The surface our binder covers belongs to an SH3 domain-containing protein from Betaproteobacteria. It takes in an exposed strand, the leucine-rich face of a helix with acidic residues at one end, and a neighbouring patch of loops and short strands.

Here is the target's sequence, which may be one domain of the full protein: MKAIVTQAWQATYADPIELNMGDELTLGRRDSEYPGWVWAACVRTGKSGWVPETLVQMKDELPVARRAYSGRELNVQPGDVITVIDTLFGWHWAQLKSGVVGWLPANHVAAWPAMRMRAERRSDAEDDEALAGQLQRLTRFASSGQANRGNELRA

And here is the 88-residue minibinder we start from: MKEAEKLLKEVKEELEKMPDYDGSSKTVEIPPEKFMEIFKYYKNEGFDVEVGIFPGLIALKVDGEIVADIYVDENNEVRAVVRKVILN

A model of the two together, with the target as the first chain:
């Protein structure tokens, strides 16, 4: 499924957790902003990161990874097009055009198009006026400060 | 119209100089007021032009490819970029 980035995201962790099936975990706190994510440390590598709680299997009372997993996040800017592979607990596992795959918040993207305006092939003042109106609304959006309101602490 | 074509040719040259990497797509920043001029240029040249409207973002699609967008950044400033240049 194709989507367009509407808000930037920068990967939170430079060295994301990477897990193999059966890797033992040390579990930490749960994410309050994105329910379903739990902090984990991989005993084998010492790397830590957020993992979905559905990844955690109890084997002989020890938490282990039930499958391979990467905590890699994408670096994206508004206007980037991504392919959504999976969605879990408010996050997309998605692929960039470059082929890079990783997580990003689902509320930072939108399906194309949310609203569309198709232009004629010849000059048409109605098309120009319609876009001018949308650009004016974008300027009002900037003045309201709405772009900052959804940028909460990433756990 | 000639000004928009000149801008696009300059942007094309800048995009071609940029190195490939595994992050976000390559973009060249333009003055926000030039976004309308690029829209008019592509429309008047007979390309298939579509505009996508999103909260805080307007994207220009030309012949099925997203070529430019204008958006509100994290500092509540309007910015515009070109990510692809299509010319006759």
């Amino acid at each position: 499924m194709k989507a367009i980035v509407t808000q930037a995201w920068q990967a939170t962790y430079a060295d994301p957790i990477e897990l193999n099936m059966g890797d033992e975990l040390t579990l930490g706190r749960r994410d309050s902003e994105y329910p379903g994510w739990v902090w984990a440390a991989c005993v084998r590598t010492g790397k830590s990161g957020w993992v979905p709680e559905t990844l955690v299997q109890m084997k002989d009372e020890l938490p282990v990874a039930r499958r391979a997993y990467s905590g890699r996040e994408l670096n994206v800017q508004p206007g980037d097009v991504i392919t959504v592979i999976d969605t879990l607990f408010g996050w997309h596992w998605a692929q960039l055009k470059s082929g890079v795959v990783g997580w990003l918040p689902a509320n930072h993207v939108a399906a194309w198009p949310a609203m569309r305006m198709r232009a004629e092939r010849r000059s048409d003042a109605e098309d120009d006026e319609a876009l001018a109106g949308q650009l004016q609304r974008l300027t009002r959006f900037a003045s309201s400060g709405q772009a900052n309101r959804g940028n909460e602490l990433r756990a | 119209m000639k000004e928009a074509e000149k801008l696009l040719k300059e942007v094309k040259e800048e995009l071609e100089k940029m190195p490939d990497y595994d992050g976000s797509s390559k973009t060249v920043e333009i003055p926000p007021e030039k976004f309308m001029e690029i829209f008019k240029y592509y429309k008047n040249e007979g390309f298939d032009v579509e505009v996508g409207i999103f909260p805080g973002l307007i994207a220009l699609k030309v012949d099925g490819e997203i070529v430019a967008d204008i958006y509100v950044d994290e500092n509540n400033e309007v910015r515009a970029v070109v990510r692809k240049v299509i010319l006759n």

Every effect you will hear about rests on how a predicted structure scores at the interface, so structures and outcomes alike are computed, not measured.

At the outset, the binder's first strand pairs with the target's strand from Met115 to Ala119. The binder's Phe35, Met36, Phe39, Ile58 and Ile70 cover the target's helix around Leu131, Leu135 and Leu138, while its Leu57, Tyr71 and Arg83 meet the target's Pro78. We compare each mutant with the working design, meaning the best so far.

We begin by changing isoleucine 53 to glutamine, and this binder is predicted to underperform the starting design by a wide margin. Ile53 makes a backbone hydrogen bond to the target's Met115 and packs against Met115 and Gln134. Glutamine keeps the backbone bond and the Gln134 contact, and adds a hydrogen bond to Arg137, but no longer packs on Met115. A polar contact seems a poor trade for nonpolar packing here, so we keep isoleucine.

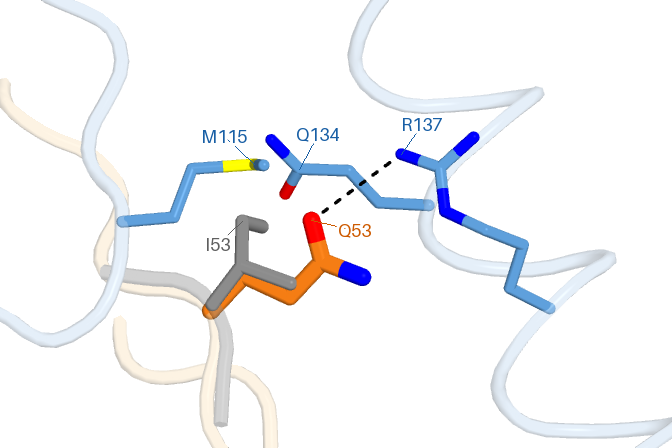
Isoleucine 53 to glutamine beside the target's Met115, Gln134 and Arg137, with the old side chain gray, the new one orange and target residues blue. In every panel, a dashed line is a polar contact in that particular model; some don't hold up in repeat predictions, and the text doesn't count them.

With phenylalanine 35 to arginine, glutamate 50 to aspartate and glycine 52 to tyrosine in place, predicted binding is far weaker. The model cannot place this binder with confidence, so we can reason only from the old contacts. Phe35 lies on the target's Leu131 and Leu135, an unfriendly setting for a charge. Glu50 forms salt bridges to Arg116 and Arg118, which a shorter acid might struggle to reach, and Gly52 just grazes Trp112 and Met115. Any of the changes could be responsible, and we keep none.

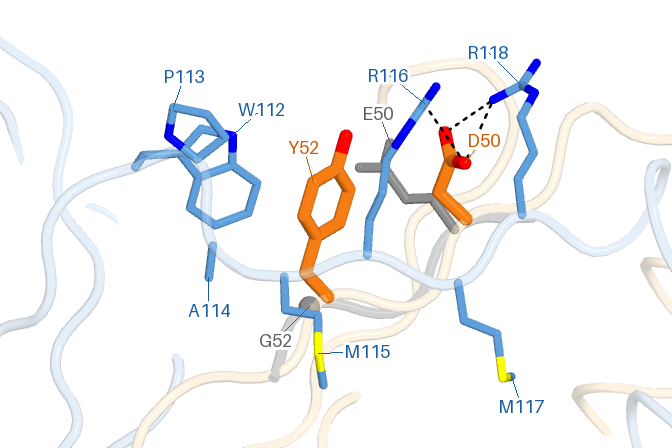
Glutamate 50 to aspartate and glycine 52 to tyrosine along the target's Trp112 to Arg118.

If we give the binder methionine 36 to leucine, glycine 52 to leucine and glutamate 74 to serine, it is expected to bind better. Met36 touches the target's Leu131, Ala132 and Leu135, whereas leucine keeps only Leu131. Leu52 packs against Trp112 and Arg116, where glycine has no side chain to offer. Ser74 makes a hydrogen bond involving backbone with Asn148, which glutamate hardly reaches. Filling the space at 52 is an attractive explanation, but we cannot separate the contributions. All three changes enter the working design.

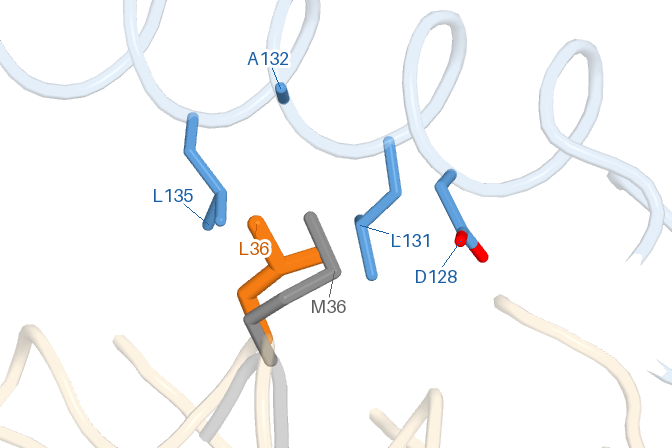
Methionine 36 to leucine beside the target's Leu131, Ala132 and Leu135.

Now take phenylalanine 39 to leucine, glutamate 45 to glycine and leucine 57 to phenylalanine, which presumably make a far inferior binder. No reliable complex emerges. In the working design, Phe39 rests on the target's Ala119, Asp127 and Leu131, and Leu57 fits against Thr6 and Pro78. Shrinking one might leave a gap, and enlarging the other might crowd its site. Glu45 has no lasting target contact, though glycine could loosen its helix. We set this combination aside.

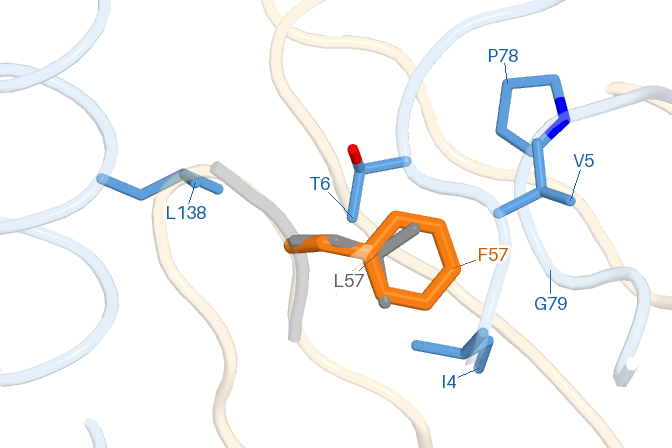
Leucine 57 to phenylalanine near the target's Thr6, Pro78 and Gly79.

The binder with tyrosine 71 to glycine is predicted to fall short of the working design. Tyr71 packs against the target's Pro78, and aromatic rings make good partners for proline. Glycine gives that up and merely brushes Leu138, while the binder's Ser24 and Ser25 lose hydrogen bonds to Gln77 and Asp80. The ring probably helps seat this side of the interface, and it stays.

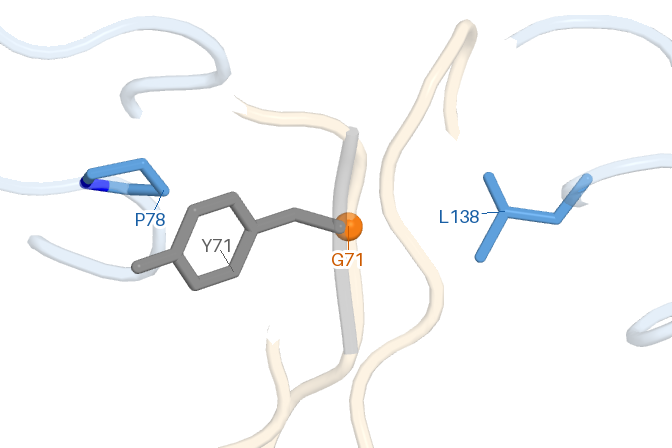
Tyrosine 71 to glycine, with the target's Pro78 and Leu138.

With phenylalanine 39 changed to asparagine, modelled binding is weaker. Of the ring's partners on the target, Ala119, Asp127 and Leu131, asparagine retains only Leu131. The binder's Lys43 gains a salt bridge to Asp127 but loses its contacts with Ala119 and Asp124. I infer that a small polar group cannot fill this space between the target's strand and helix, so Phe39 remains.

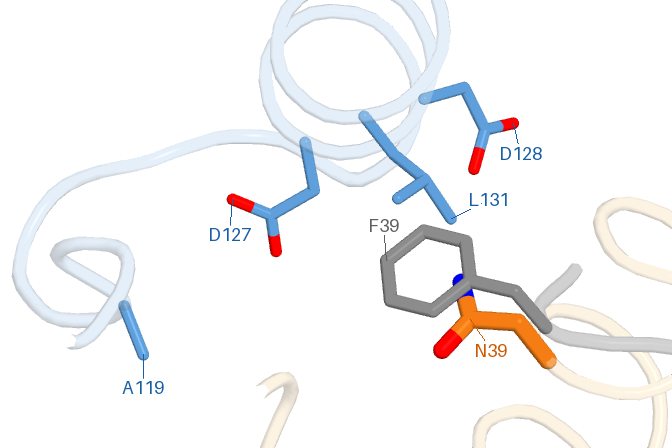
Phenylalanine 39 to asparagine among the target's Ala119, Asp127 and Leu131.

Give the binder valine 49 to glutamate, glycine 56 to histidine and leucine 57 to threonine, and it will likely bind far worse. The prediction settles on no trustworthy arrangement. Val49 pairs with and packs on the target's Ala119, and an acid there might be repelled by nearby Asp127. Histidine adds bulk where Gly56 skims Leu138 and Phe141, and threonine offers Thr6 and Pro78 less nonpolar surface than leucine. These remain guesses, and we carry nothing forward.

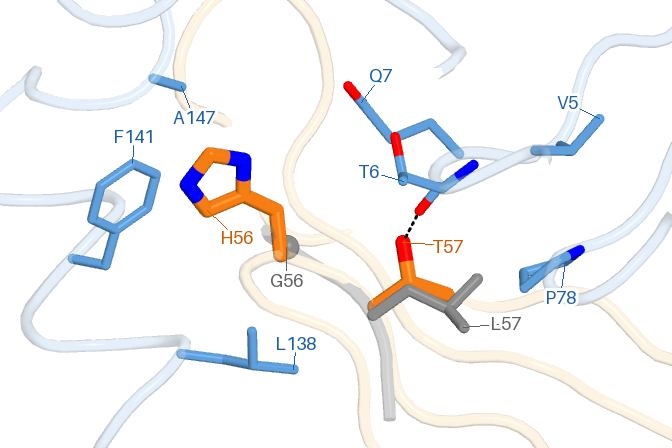
Leucine 57 to threonine and glycine 56 to histidine near the target's Thr6, Pro78, Leu138 and Phe141.

Together, glycine 23 to valine, threonine 27 to histidine and valine 78 to methionine presumably leave the binder inferior to the working design. Val23, like glycine, scarcely touches the target, and His27 preserves threonine's hydrogen bond to Gln77. Met78 even packs on Leu138, which valine only grazes. But the binder's Ser24 and Ser25 lose hydrogen bonds to Gln77 and Asp80, so a disturbed loop may outweigh the new packing. We drop these changes.

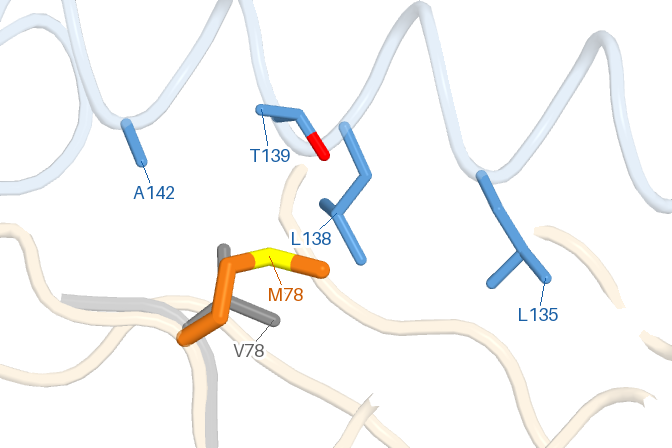
Valine 78 to methionine facing the target's Leu135, Leu138, Thr139 and Ala142.

The mutant with lysine 40 to arginine, glutamate 50 to glutamine and aspartate 69 to glutamine is predicted to trail the working design badly. Arg40 adds a salt bridge to lysine's packing on the target's Asp128, while the binder's Lys43 switches its bridge from Asp128 to Asp127. Gln69 bonds to the backbone of Pro78 and packs on Gly79, both of which aspartate barely reaches. Gln50, however, loses the salt bridge to Arg116 and simply leans on Arg118. Removing an acid beside these arginines is a plausible cost, though not an isolated one. The working design stands.

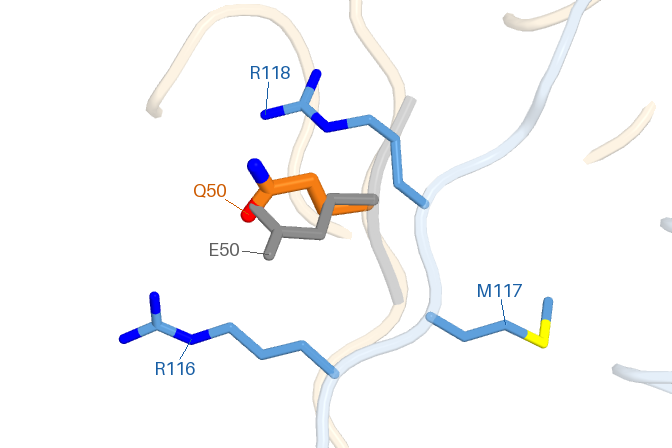
Glutamate 50 to glutamine beside the target's Arg116, Met117 and Arg118.

With valine 49 changed to tryptophan, predicted binding is stronger. Valine contacts only the target's Ala119, through packing and a backbone hydrogen bond. Tryptophan loses that bond but spreads across Met117, Arg118, Ala119 and Asp127. The binder's Phe39 and Lys43 give up Ala119, and its Ile53 gains Met117. The broad ring apparently bridges the target's strand and helix as valine cannot, and Trp49 joins the working design.

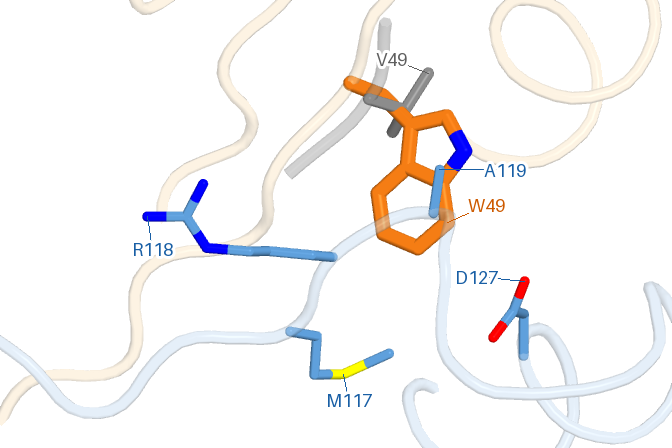
Valine 49 to tryptophan with the target's Met117, Arg118, Ala119 and Asp127.

If the binder receives lysine 43 to histidine, isoleucine 66 to proline and serine 74 to threonine, we expect it to bind much worse. Lys43 packs on the target's Asp127 and forms a salt bridge to Asp128, whereas the largely neutral histidine only packs on Asp128. Pro66 loses isoleucine's faint contacts and may distort its own strand, while Thr74 settles against Gln7, which serine just brushes. The binder's Phe35 and Leu36 also come off Leu131. Lost charge and a strained fold are both candidate causes, and we retain none of this.

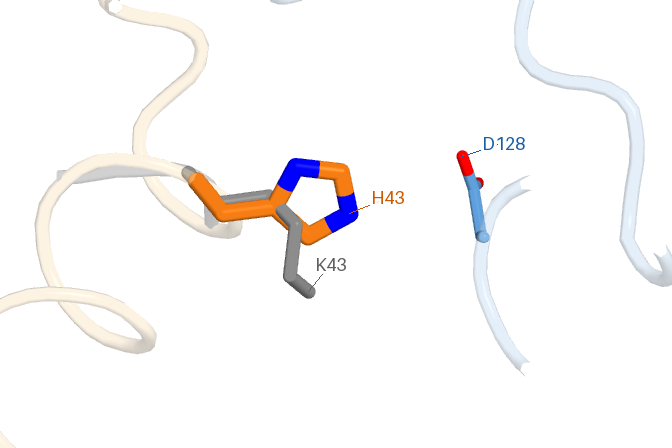
Lysine 43 to histidine beside the target's Asp128, with the old binder laid onto the new pose.

As for tyrosine 21 to lysine, it presumably leaves binding on par with the working design. Tyrosine has no consistent target contact, and lysine only skims Gln77, although the binder's Ser24 regains a hydrogen bond to that residue. This loop position seems too peripheral to matter much, so we leave it as tyrosine.

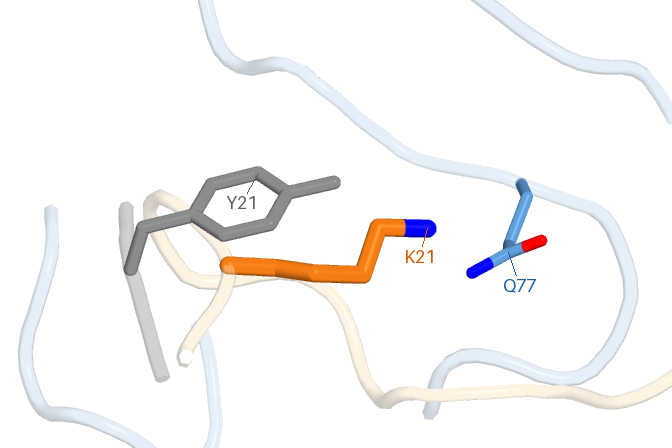
Tyrosine 21 to lysine near the target's Gln77.

The binder with valine 51 to leucine is computed to underperform the working design. Leucine keeps valine's backbone bond and packing with the target's Met117, and also reaches Leu131. Yet the binder's Phe35 loses Leu135, and its Ile58 loses Leu138. The larger side chain may push its neighbours off the target's helix, and valine stays.

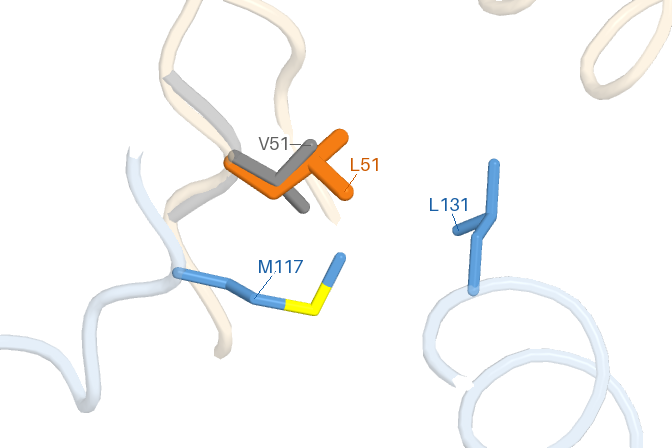
Valine 51 to leucine with the target's Met117 and Leu131.

With phenylalanine 39 to tryptophan, glutamate 50 to phenylalanine and valine 51 to isoleucine, modelled binding is far weaker. Trp39 adds the target's Asp128 to its contacts with Asp127 and Leu131, and Ile51 holds Met117 while reaching Leu131. Meanwhile the binder's Phe35, Lys40 and Ile53 lose packing, which suggests crowding. Phe50 still lies on Arg118 but forfeits the salt bridges to Arg116 and Arg118. We cannot divide the cost between bulk and charge, and we take none of these forward.

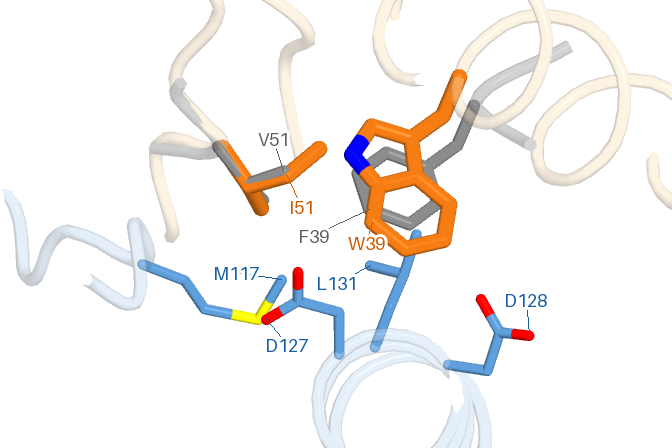
Valine 51 to isoleucine and phenylalanine 39 to tryptophan by the target's Met117, Asp127, Asp128 and Leu131.

Change serine 24 to tyrosine, and the binder will likely bind about as well as before. Serine's hydrogen bond to the target's Asp80 gives way to packing on Asn75, and the binder's Tyr21 picks up contacts with Ser98. The exchange appears roughly even, so we keep serine.

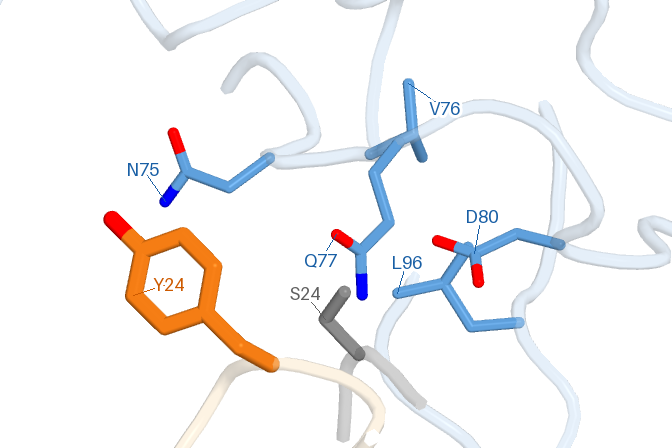
Serine 24 to tyrosine near the target's Asn75, Gln77 and Asp80.

Our best design therefore carries methionine 36 to leucine, valine 49 to tryptophan, glycine 52 to leucine and glutamate 74 to serine. It is predicted to bind far better than the starting design, with a confidently modelled interface.

Its sequence is: MKEAEKLLKEVKEELEKMPDYDGSSKTVEIPPEKFLEIFKYYKNEGFDWEVLIFPGLIALKVDGEIVADIYVDSNNEVRAVVRKVILN

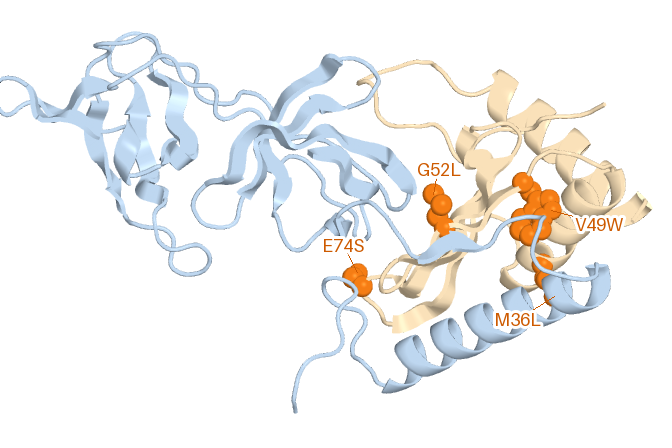
The whole final complex, with the target pale blue, the binder pale orange and side chains that differ from the start as orange spheres.

So what does this target want? The predictions favor a binder strand paired with its Met115 and Met117, carrying a broad aromatic at 49, a compact valine at 51 and a nonpolar side chain at 53. Leucine at 52 and an acid at 50 facing the target's arginines also look suitable, though neither is tested alone. Against the target's helix, the favored design holds phenylalanine at 39, supported by nonpolar residues at 35, 36, 58, 70 and 72, with a positive charge at 43 for Asp128. Against the target's Pro78, it keeps an aromatic at 71 alongside Leu57, while loop positions 21 and 24 tolerate the substitutions tried.

The predictions disfavor polar replacements at 39 and 53, removing the ring at 71, and extra bulk at 51. They also caution us against counting a new contact as progress until we have seen what its neighbours lose.